The target was a transcriptional regulator, with this sequence: MRNADPETQRRILNRLKRARGQLDGVIAAVENGGSCRDVVTQLAAVSTALDRAGFTIVSNAMKYCITDPEETAKVEDGLTTEELEKLFLALS

The starting design was a 75-residue minibinder: MSEREEAKKELYEDMLDLLNEFRKKMKKESGGEGKAEEVEKAMAEFAKKSKDASLDELMKLAKDVAKELIKIAKQ

Modelled complex:
């Protein structure tokens, strides 16, 4: 993400990488005959981790949009407040 | 501190930062004082509802407040 500072980018990447590792654990649990309860619980954790990553991404875009709307439109491929609303609906 | 509690703290702080940025922007806009007041009310409501929220509840609350901020900005 070109509008994210390096620290925000690292946070997003780390959350995505963590979710990927957690998903690998879910796959292994299914392969090894893990209980339905354990698999669903682990899968819910993956879903939550992805949701947190998505919120960080869109909230960062919101901060750029409100503080520098002209610059954000140029860099974020024309993101508007309407498009930000659509992005939050996609995460719902 | 547990991973869950740290996640809630991080989400809470991110949401407060977003709310503060919106409030500052609204106060600087010509005629934006009413919008700033709406943002301040959203900040107070977020703080109140977040005290006892689970991580999942806090995530939903944060998304709802972010949508409200967009509506306020569009007025």
């Amino acid at each position: 993400m070109r509008n994210a500072d390096p620290e925000t980018q690292r946070r997003i990447l780390n959350r995505l990488k963590r979710a990927r590792g957690q998903l690998d654990g879910v796959i292994a649990a299914v392969e090894n005959g893990g209980s339905c309860r354990d698999v669903v619980t682990q899968l819910a954790a993956v879903s939550t981790a992805l949701d947190r990553a998505g919120f960080t991404i869109v909230s960062n875009a919101m901060k750029y949009c409100i503080t520098d709307p002209e610059e954000t439109a140029k860099v974020e491929d024309g993101l508007t407040t309407e498009e930000l609303e659509k992005l939050f609906l996609a995460l719902s | 501190m547990s991973e869950r509690e740290e996640a809630k703290k991080e989400l809470y702080e991110d949401m407060l930062d977003l709310l503060n940025e919106f409030r500052k922007k609204m106060k600087k806009e010509s005629g934006g004082e009413g919008k700033a007041e709406e943002v301040e009310k959203a900040m107070a409501e977020f703080a109140k509802k977040s005290k006892d929220a689970s991580l999942d509840e806090l995530m939903k609350l944060a998304k709802d407040v972010a949508k409200e901020l967009i509506k306020i900005a569009k007025q």

All structures and binding effects described here were predicted by computation, and none were measured.

The binder laid its first and third helices against a helical face of the target. Along helix 1, the acidic E3, E10, D14 and D17 formed salt bridges with the target's R11, R15, R18, R52 and K63. In the middle, the binder's L11, L18, F22, M59, A62, A66 and I70 covered a nonpolar patch around the target's F55, M62, I66 and F88. On helix 3, the binder's K63 and K74 paired with the target's D51 and E85. Each variant was built on the best design so far, called the reference, and compared with it.

## Variant 1: L18K

The binder's L18, on helix 1, lay against the target's M62 and K63. With the swap to lysine, predicted affinity diminished, and the starting design remained the reference. The variant could not be placed on the target with confidence. Probably a positive charge was a poor substitute for leucine between a methionine and another lysine.

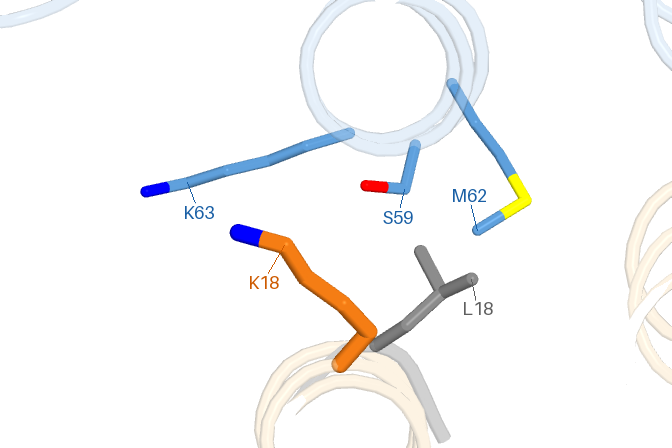
Close-up of L18K near the target's S59, M62 and K63, with the old side chain in gray, the new one in orange and target residues in blue. Dashes in these pictures mark polar contacts in a single prediction; the text follows the consensus of the predictions, so the two can differ.

## Variant 2: E21T

The binder's E21, on helix 1, rested against the target's K63 without forming a salt bridge. With E21T introduced, predicted affinity rose sharply, and this variant became the reference.

T21 still touched that lysine, and the binder's M26 now reached the target's I66. The shorter, uncharged side chain may have let this end of the helix settle closer, although the contact changes were modest for so large a gain.

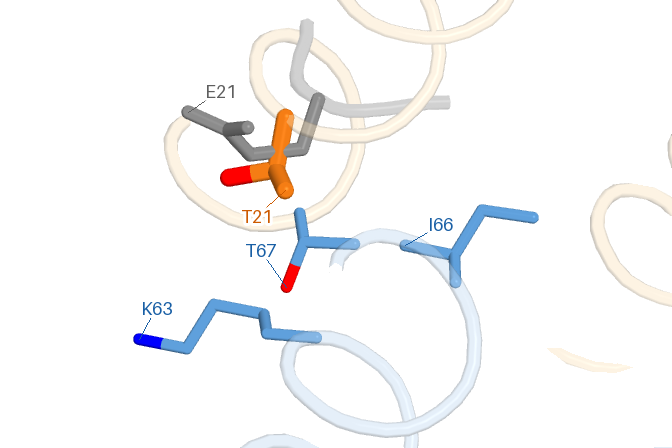
Close-up of E21T with the target's K63, I66 and T67.

## Variant 3: M59N/K63R/A66R

All three swaps lay on helix 3. The binder's M59 covered the target's D51, R52 and F55, its K63 paired with D51, and its A66 faced M62 and F88. Introducing them lowered predicted binding, so none was kept.

N59 had no consistent partner, and R63 only grazed the target's S92, giving up the salt bridge. R66 spread across the target's F55, V58, M62 and F88. Lost packing, the lost ion pair or a charge in the nonpolar patch could each have been responsible.

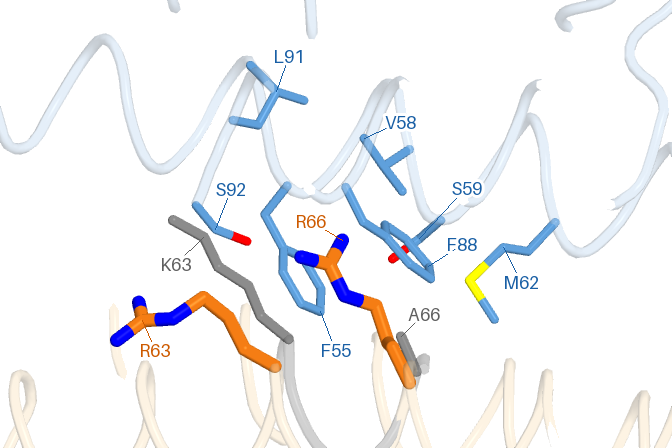
Close-up of A66R and K63R with target residues including F55, V58, M62, F88 and S92.

## Variant 4: L18K/M59L/K67R

In the reference, the binder's L18 touched the target's M62, and M59 touched D51, R52 and F55. The binder's K67, on helix 3, had no lasting contact. The variant was predicted to lose on binding and was set aside.

K18 met the target's S59 instead of M62, L59 no longer reached F55, and R67 lay along F88 and L89. Despite some new contacts elsewhere, the binder's D17 and T21 let go of the target's K63, and F22 left M62. L18K had already been unfavorable alone, so the result said little about the other two swaps.

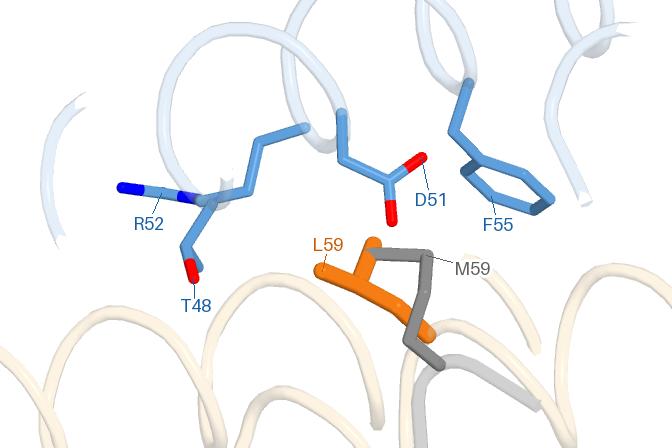
Close-up of M59L with the target's T48, D51, R52 and F55.

## Variant 5: M59I/K63E/A73G

On helix 3, the binder's M59 sat over the target's D51, R52 and F55, its K63 bridged to D51, and its A73 just brushed I66. The binding prediction came out much weaker, and the reference stood.

No reliable bound arrangement emerged. Glutamate at position 63 would face the like charge of the target's D51, while glycine and the beta-branched isoleucine suit helices less well than the residues they replaced. These possible costs could not be separated.

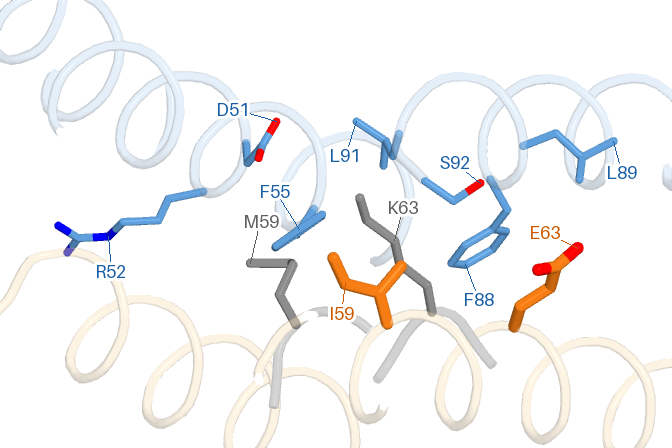
Close-up of M59I and K63E with target residues including D51, R52, F55 and F88.

## Variant 6: E10W

The binder's E10, on helix 1, formed salt bridges with the target's R11, R15 and R52. When tryptophan took its place, the model showed looser binding, and the swap was dropped.

W10 leaned on R15 alone. The binder's D14 gained a hydrogen bond to the target's T56, and K74 reached T81, but these apparently did not make up for removing a negative charge from a cluster of arginines.

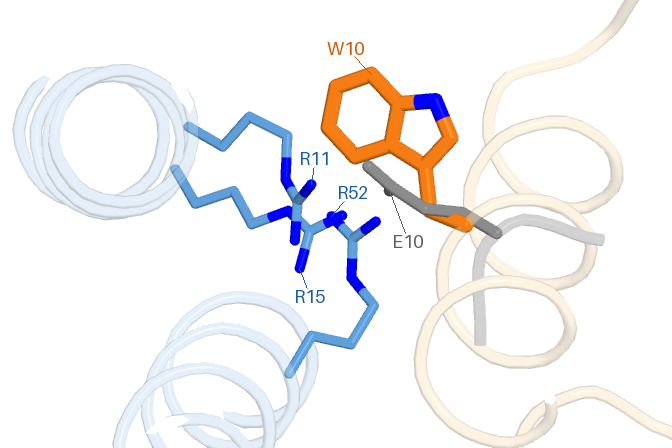
Close-up of E10W with the target's R11, R15 and R52.

## Variant 7: I70F

The binder's I70, on helix 3, contacted the target's M62, L84 and E85. Predicted affinity improved with phenylalanine, and I70F joined E21T in the reference.

F70 kept those partners and extended to T81 and F88. The binder's L18 also picked up the target's S59, and K67 picked up F88 and L89. The larger aromatic ring probably filled this mostly nonpolar site more completely.

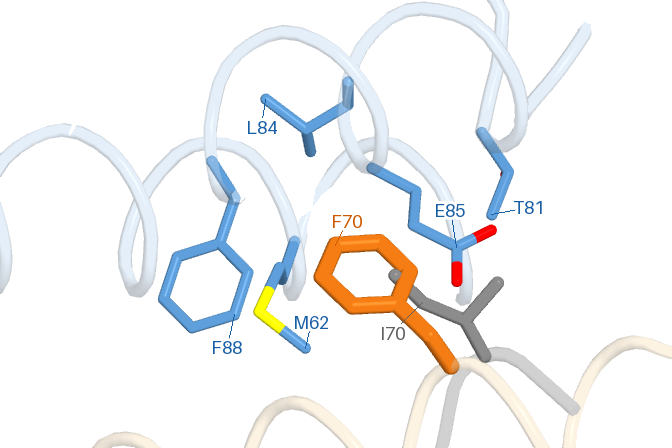
Close-up of I70F with the target's M62, T81, L84, E85 and F88.

## Variant 8: E10M/K25R/L69R

On helix 1, E10 bridged to the target's R11, R15 and R52, and K25 lay against I66 and T67. On helix 3, L69 touched the target's M62. With these swaps introduced, predicted affinity fell steeply, and all were discarded.

The model gave no trustworthy placement of the binder. As with E10W, the arginine cluster lost an acidic partner, and L69R also put a charge where leucine had met methionine. Either may have contributed, but no swap was isolated.

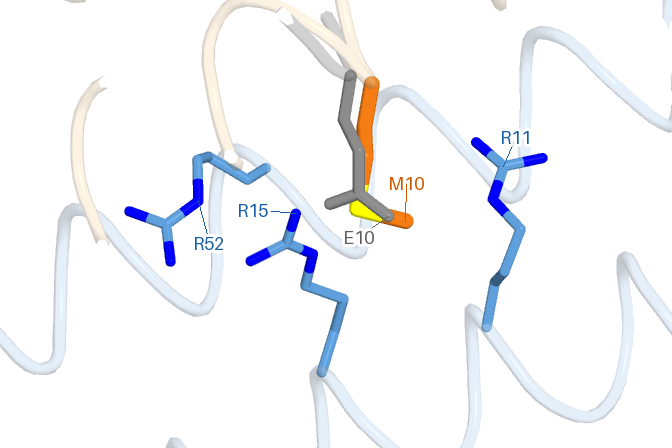
Close-up of E10M with the target's R11, R15 and R52.

## Variant 9: D14E/L18M/K67W

The binder's D14, on helix 1, paired with the target's R11. L18 touched the target's S59 and M62, and K67 touched F88 and L89. Introducing the three swaps greatly lowered predicted binding, leaving the reference unchanged.

Each new residue reached further: E14 added a salt bridge to the target's R15 and a hydrogen bond to T56, M18 added K63, and W67 added E85. However, the binder's E10 lost the target's R11, L69 lost M62, and F70 lost T81. The longer side chains may together have disturbed the fit, though the contacts did not clearly explain the size of the drop.

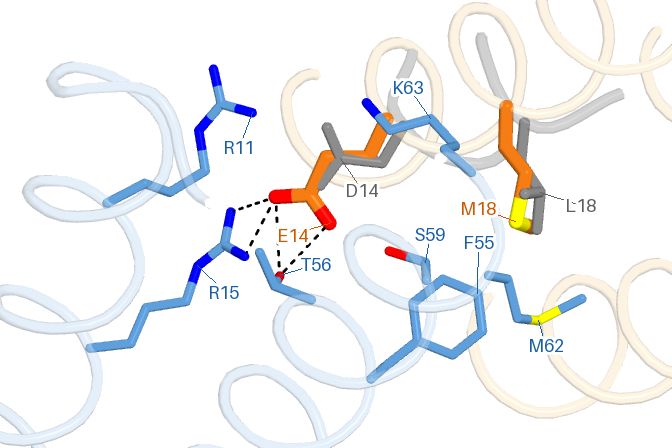
Close-up of D14E and L18M with target residues including R11, R15, T56, S59, M62 and K63.

## Variant 10: L55R

The binder's L55, on helix 3, made only glancing contact with the target's T48. Against the reference, L55R was predicted to lose on binding by a wide margin, and leucine stayed.

R55 pressed more fully against T48, and a few contacts appeared elsewhere. But the binder's K63 lost its salt bridge to the target's D51, L18 lost S59, and M26 lost I66. Arginine may have shifted how the binder sat, or been unwelcome near an already arginine-rich surface.

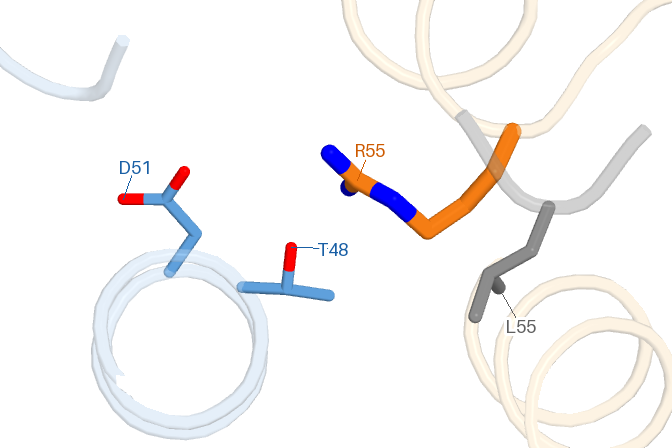
Close-up of L55R with the target's T48 and D51.

## Variant 11: D56E

The neighboring binder residue, D56, also just skimmed the target's T48. Predicted binding was essentially unchanged by D56E, and the reference was retained. E56 made the same marginal contact, which suggested that the length of an acidic side chain mattered little at this edge.

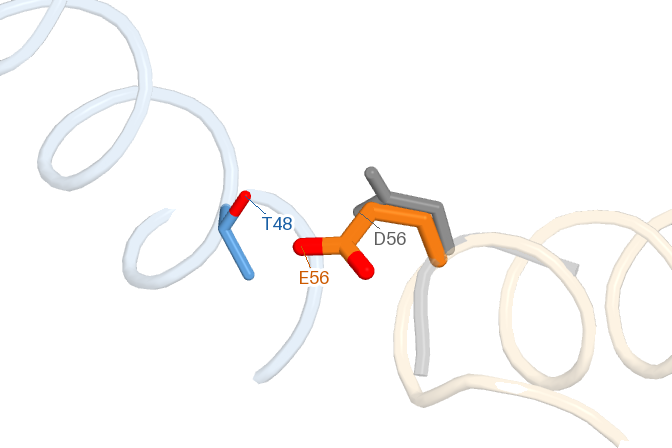
Close-up of D56E with the target's T48.

## Variant 12: E3L

Near the start of helix 1, the binder's E3 formed a salt bridge with the target's R18. With leucine there, the model showed much looser binding, so E3 was kept.

L3 still lay against R18 but could not pair with its charge, and the binder's M15 lost contact with the target's F55. Though peripheral, the salt bridge seemed to help anchor this helix.

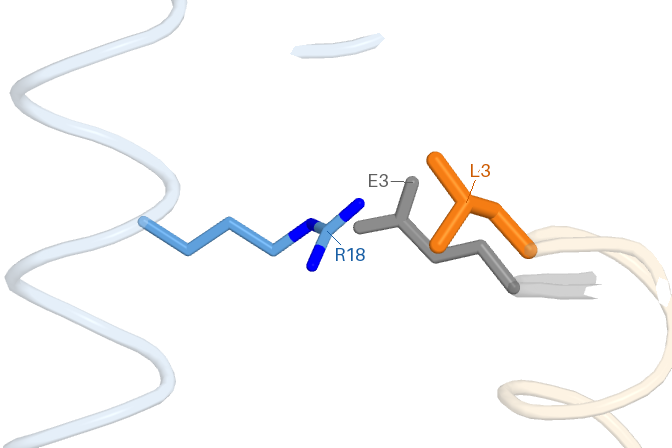
Close-up of E3L with the target's R18.

## Variant 13: D14E/K25A/A66Q

The binder's D14 paired with the target's R11, K25 lay along I66 and T67, and A66 faced M62 and F88. Predicted affinity improved over the reference, and all three swaps were carried forward.

E14 bridged to both R11 and R15, touched F55 and hydrogen-bonded to T56. A25 kept only I66, while Q66 added F55 to alanine's partners. The binder's K63 leaned on the target's D51 and left F88, and K67 left L89. Glutamate's extra reach and glutamine's uncharged bulk were plausible benefits. Still, no swap could be credited alone, and D14E had also been part of the much weaker variant 9.

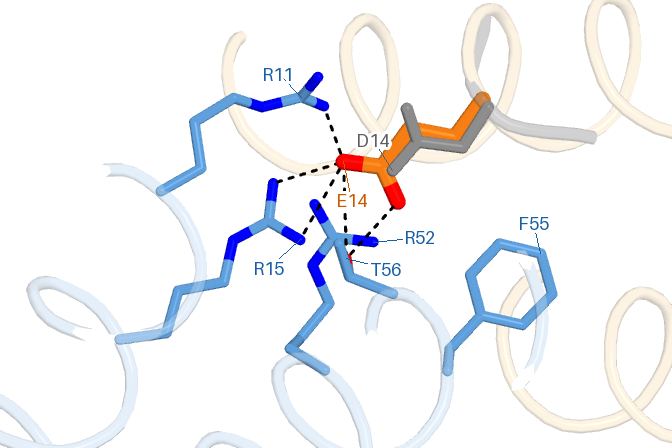
Close-up of D14E with the target's R11, R15, R52, F55 and T56.

## Variant 14: L11F/A25D/F70M

On helix 1, L11 touched the target's F55 and A25 touched I66. On helix 3, F70 spanned the target's M62, T81, L84, E85 and F88. With these swaps introduced, predicted affinity fell a long way, and none was adopted.

F11 added the target's R52, D25 remained against I66, and M70 no longer reached T81. The binder's M26 also came away from I66. Losing the ring at position 70 or setting a charge beside isoleucine could have cost binding, as could crowding at position 11.

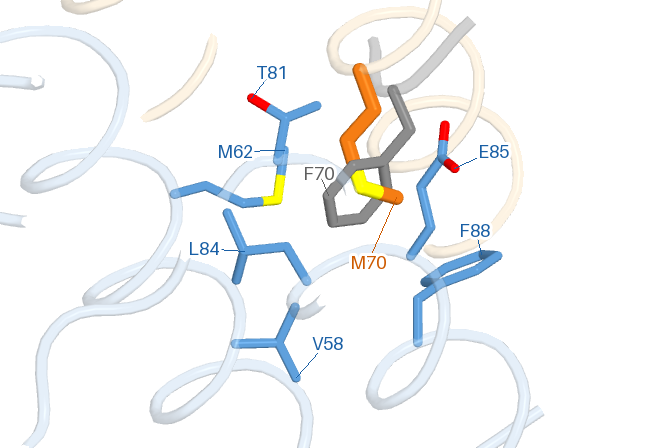
Close-up of F70M with the target's V58, M62, T81, L84, E85 and F88.

## Variant 15: L11V/N20D/K67G

The binder's L11 rested on the target's F55 and K67 on F88, while N20, on helix 1, had no regular target partner. Introducing the swaps left predicted binding about the same, and the reference stayed in place.

V11 only brushed the target's R52 and F55, G67 hardly met F88, and D20 remained free. The binder's Q66 gained a hydrogen bond to the target's S59. Large side chains at positions 11 and 67 seemed dispensable, unless opposing effects had cancelled.

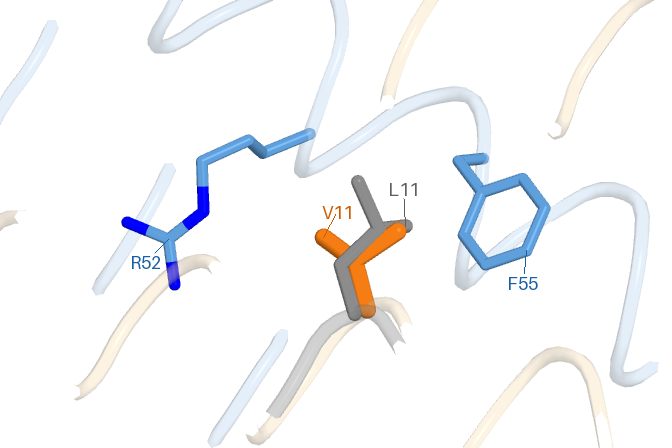
Close-up of L11V with the target's R52 and F55.

## Variant 16: F22E

The binder's F22, on helix 1, covered the target's M62 and I66. Against the reference, F22E was predicted to lose heavily on binding and was not kept.

E22 touched only I66, and the binder's A25 and M26 both left that residue, with A25 moving to the target's T67. Replacing an aromatic ring with a carboxylate probably broke up the nonpolar packing here.

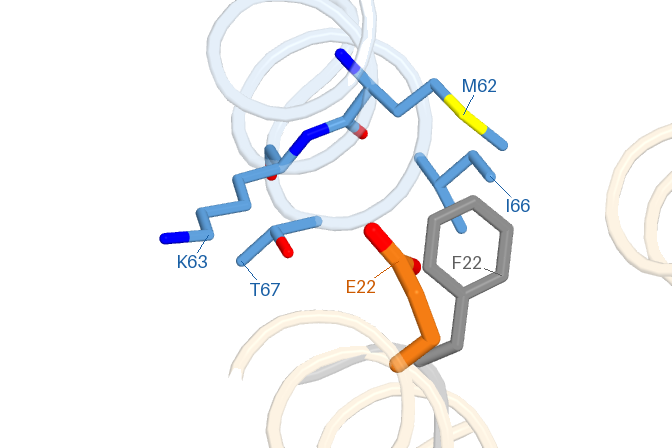
Close-up of F22E with the target's M62, K63, I66 and T67.

## The final design

The best design overall was variant 13, carrying D14E/E21T/K25A/A66Q/I70F: MSEREEAKKELYEEMLDLLNTFRKAMKKESGGEGKAEEVEKAMAEFAKKSKDASLDELMKLAKDVQKELFKIAKQ

It was predicted to bind far better than the starting design, with a confidently modelled interface.

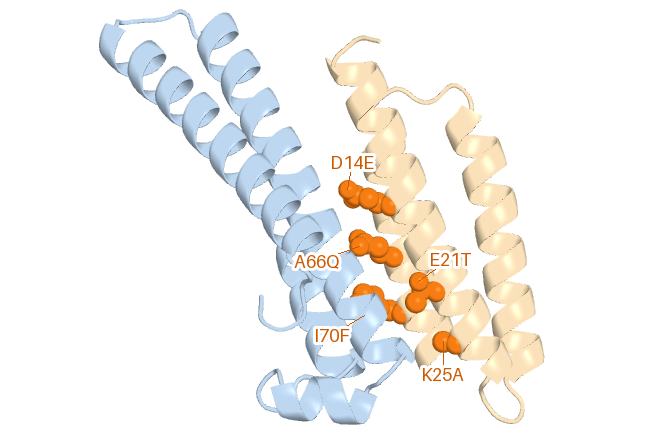
The final complex, with the target in pale blue, the binder in pale orange and the side chains that differ from the start as orange spheres.

## What the target wants

The predictions favored acidic side chains on helix 1 facing the target's arginines: E3 for R18, E10 for R15 and R52, and E14 for R11 and R15. Further salt bridges joined the binder's D17, K63 and K74 to the target's K63, D51 and E85, respectively, though these were never tested alone.

Over the target's M62, I66 and F88, the predictions favored nonpolar packing, with leucine at binder position 18 and phenylalanine at 22 and 70. They clearly preferred threonine to glutamate at 21. A25 and Q66 were supported only together with E14, and M59, over the target's F55, was replaced only in combinations that did worse. Positions 11, 20, 56 and 67 appeared to tolerate some change.

The changes to avoid, on these predictions, were removing the acid at binder position 3 or 10, putting a charge at 18 or 22, and placing arginine at 55. Added contacts were no guarantee of better predicted binding when existing salt bridges or packing were lost.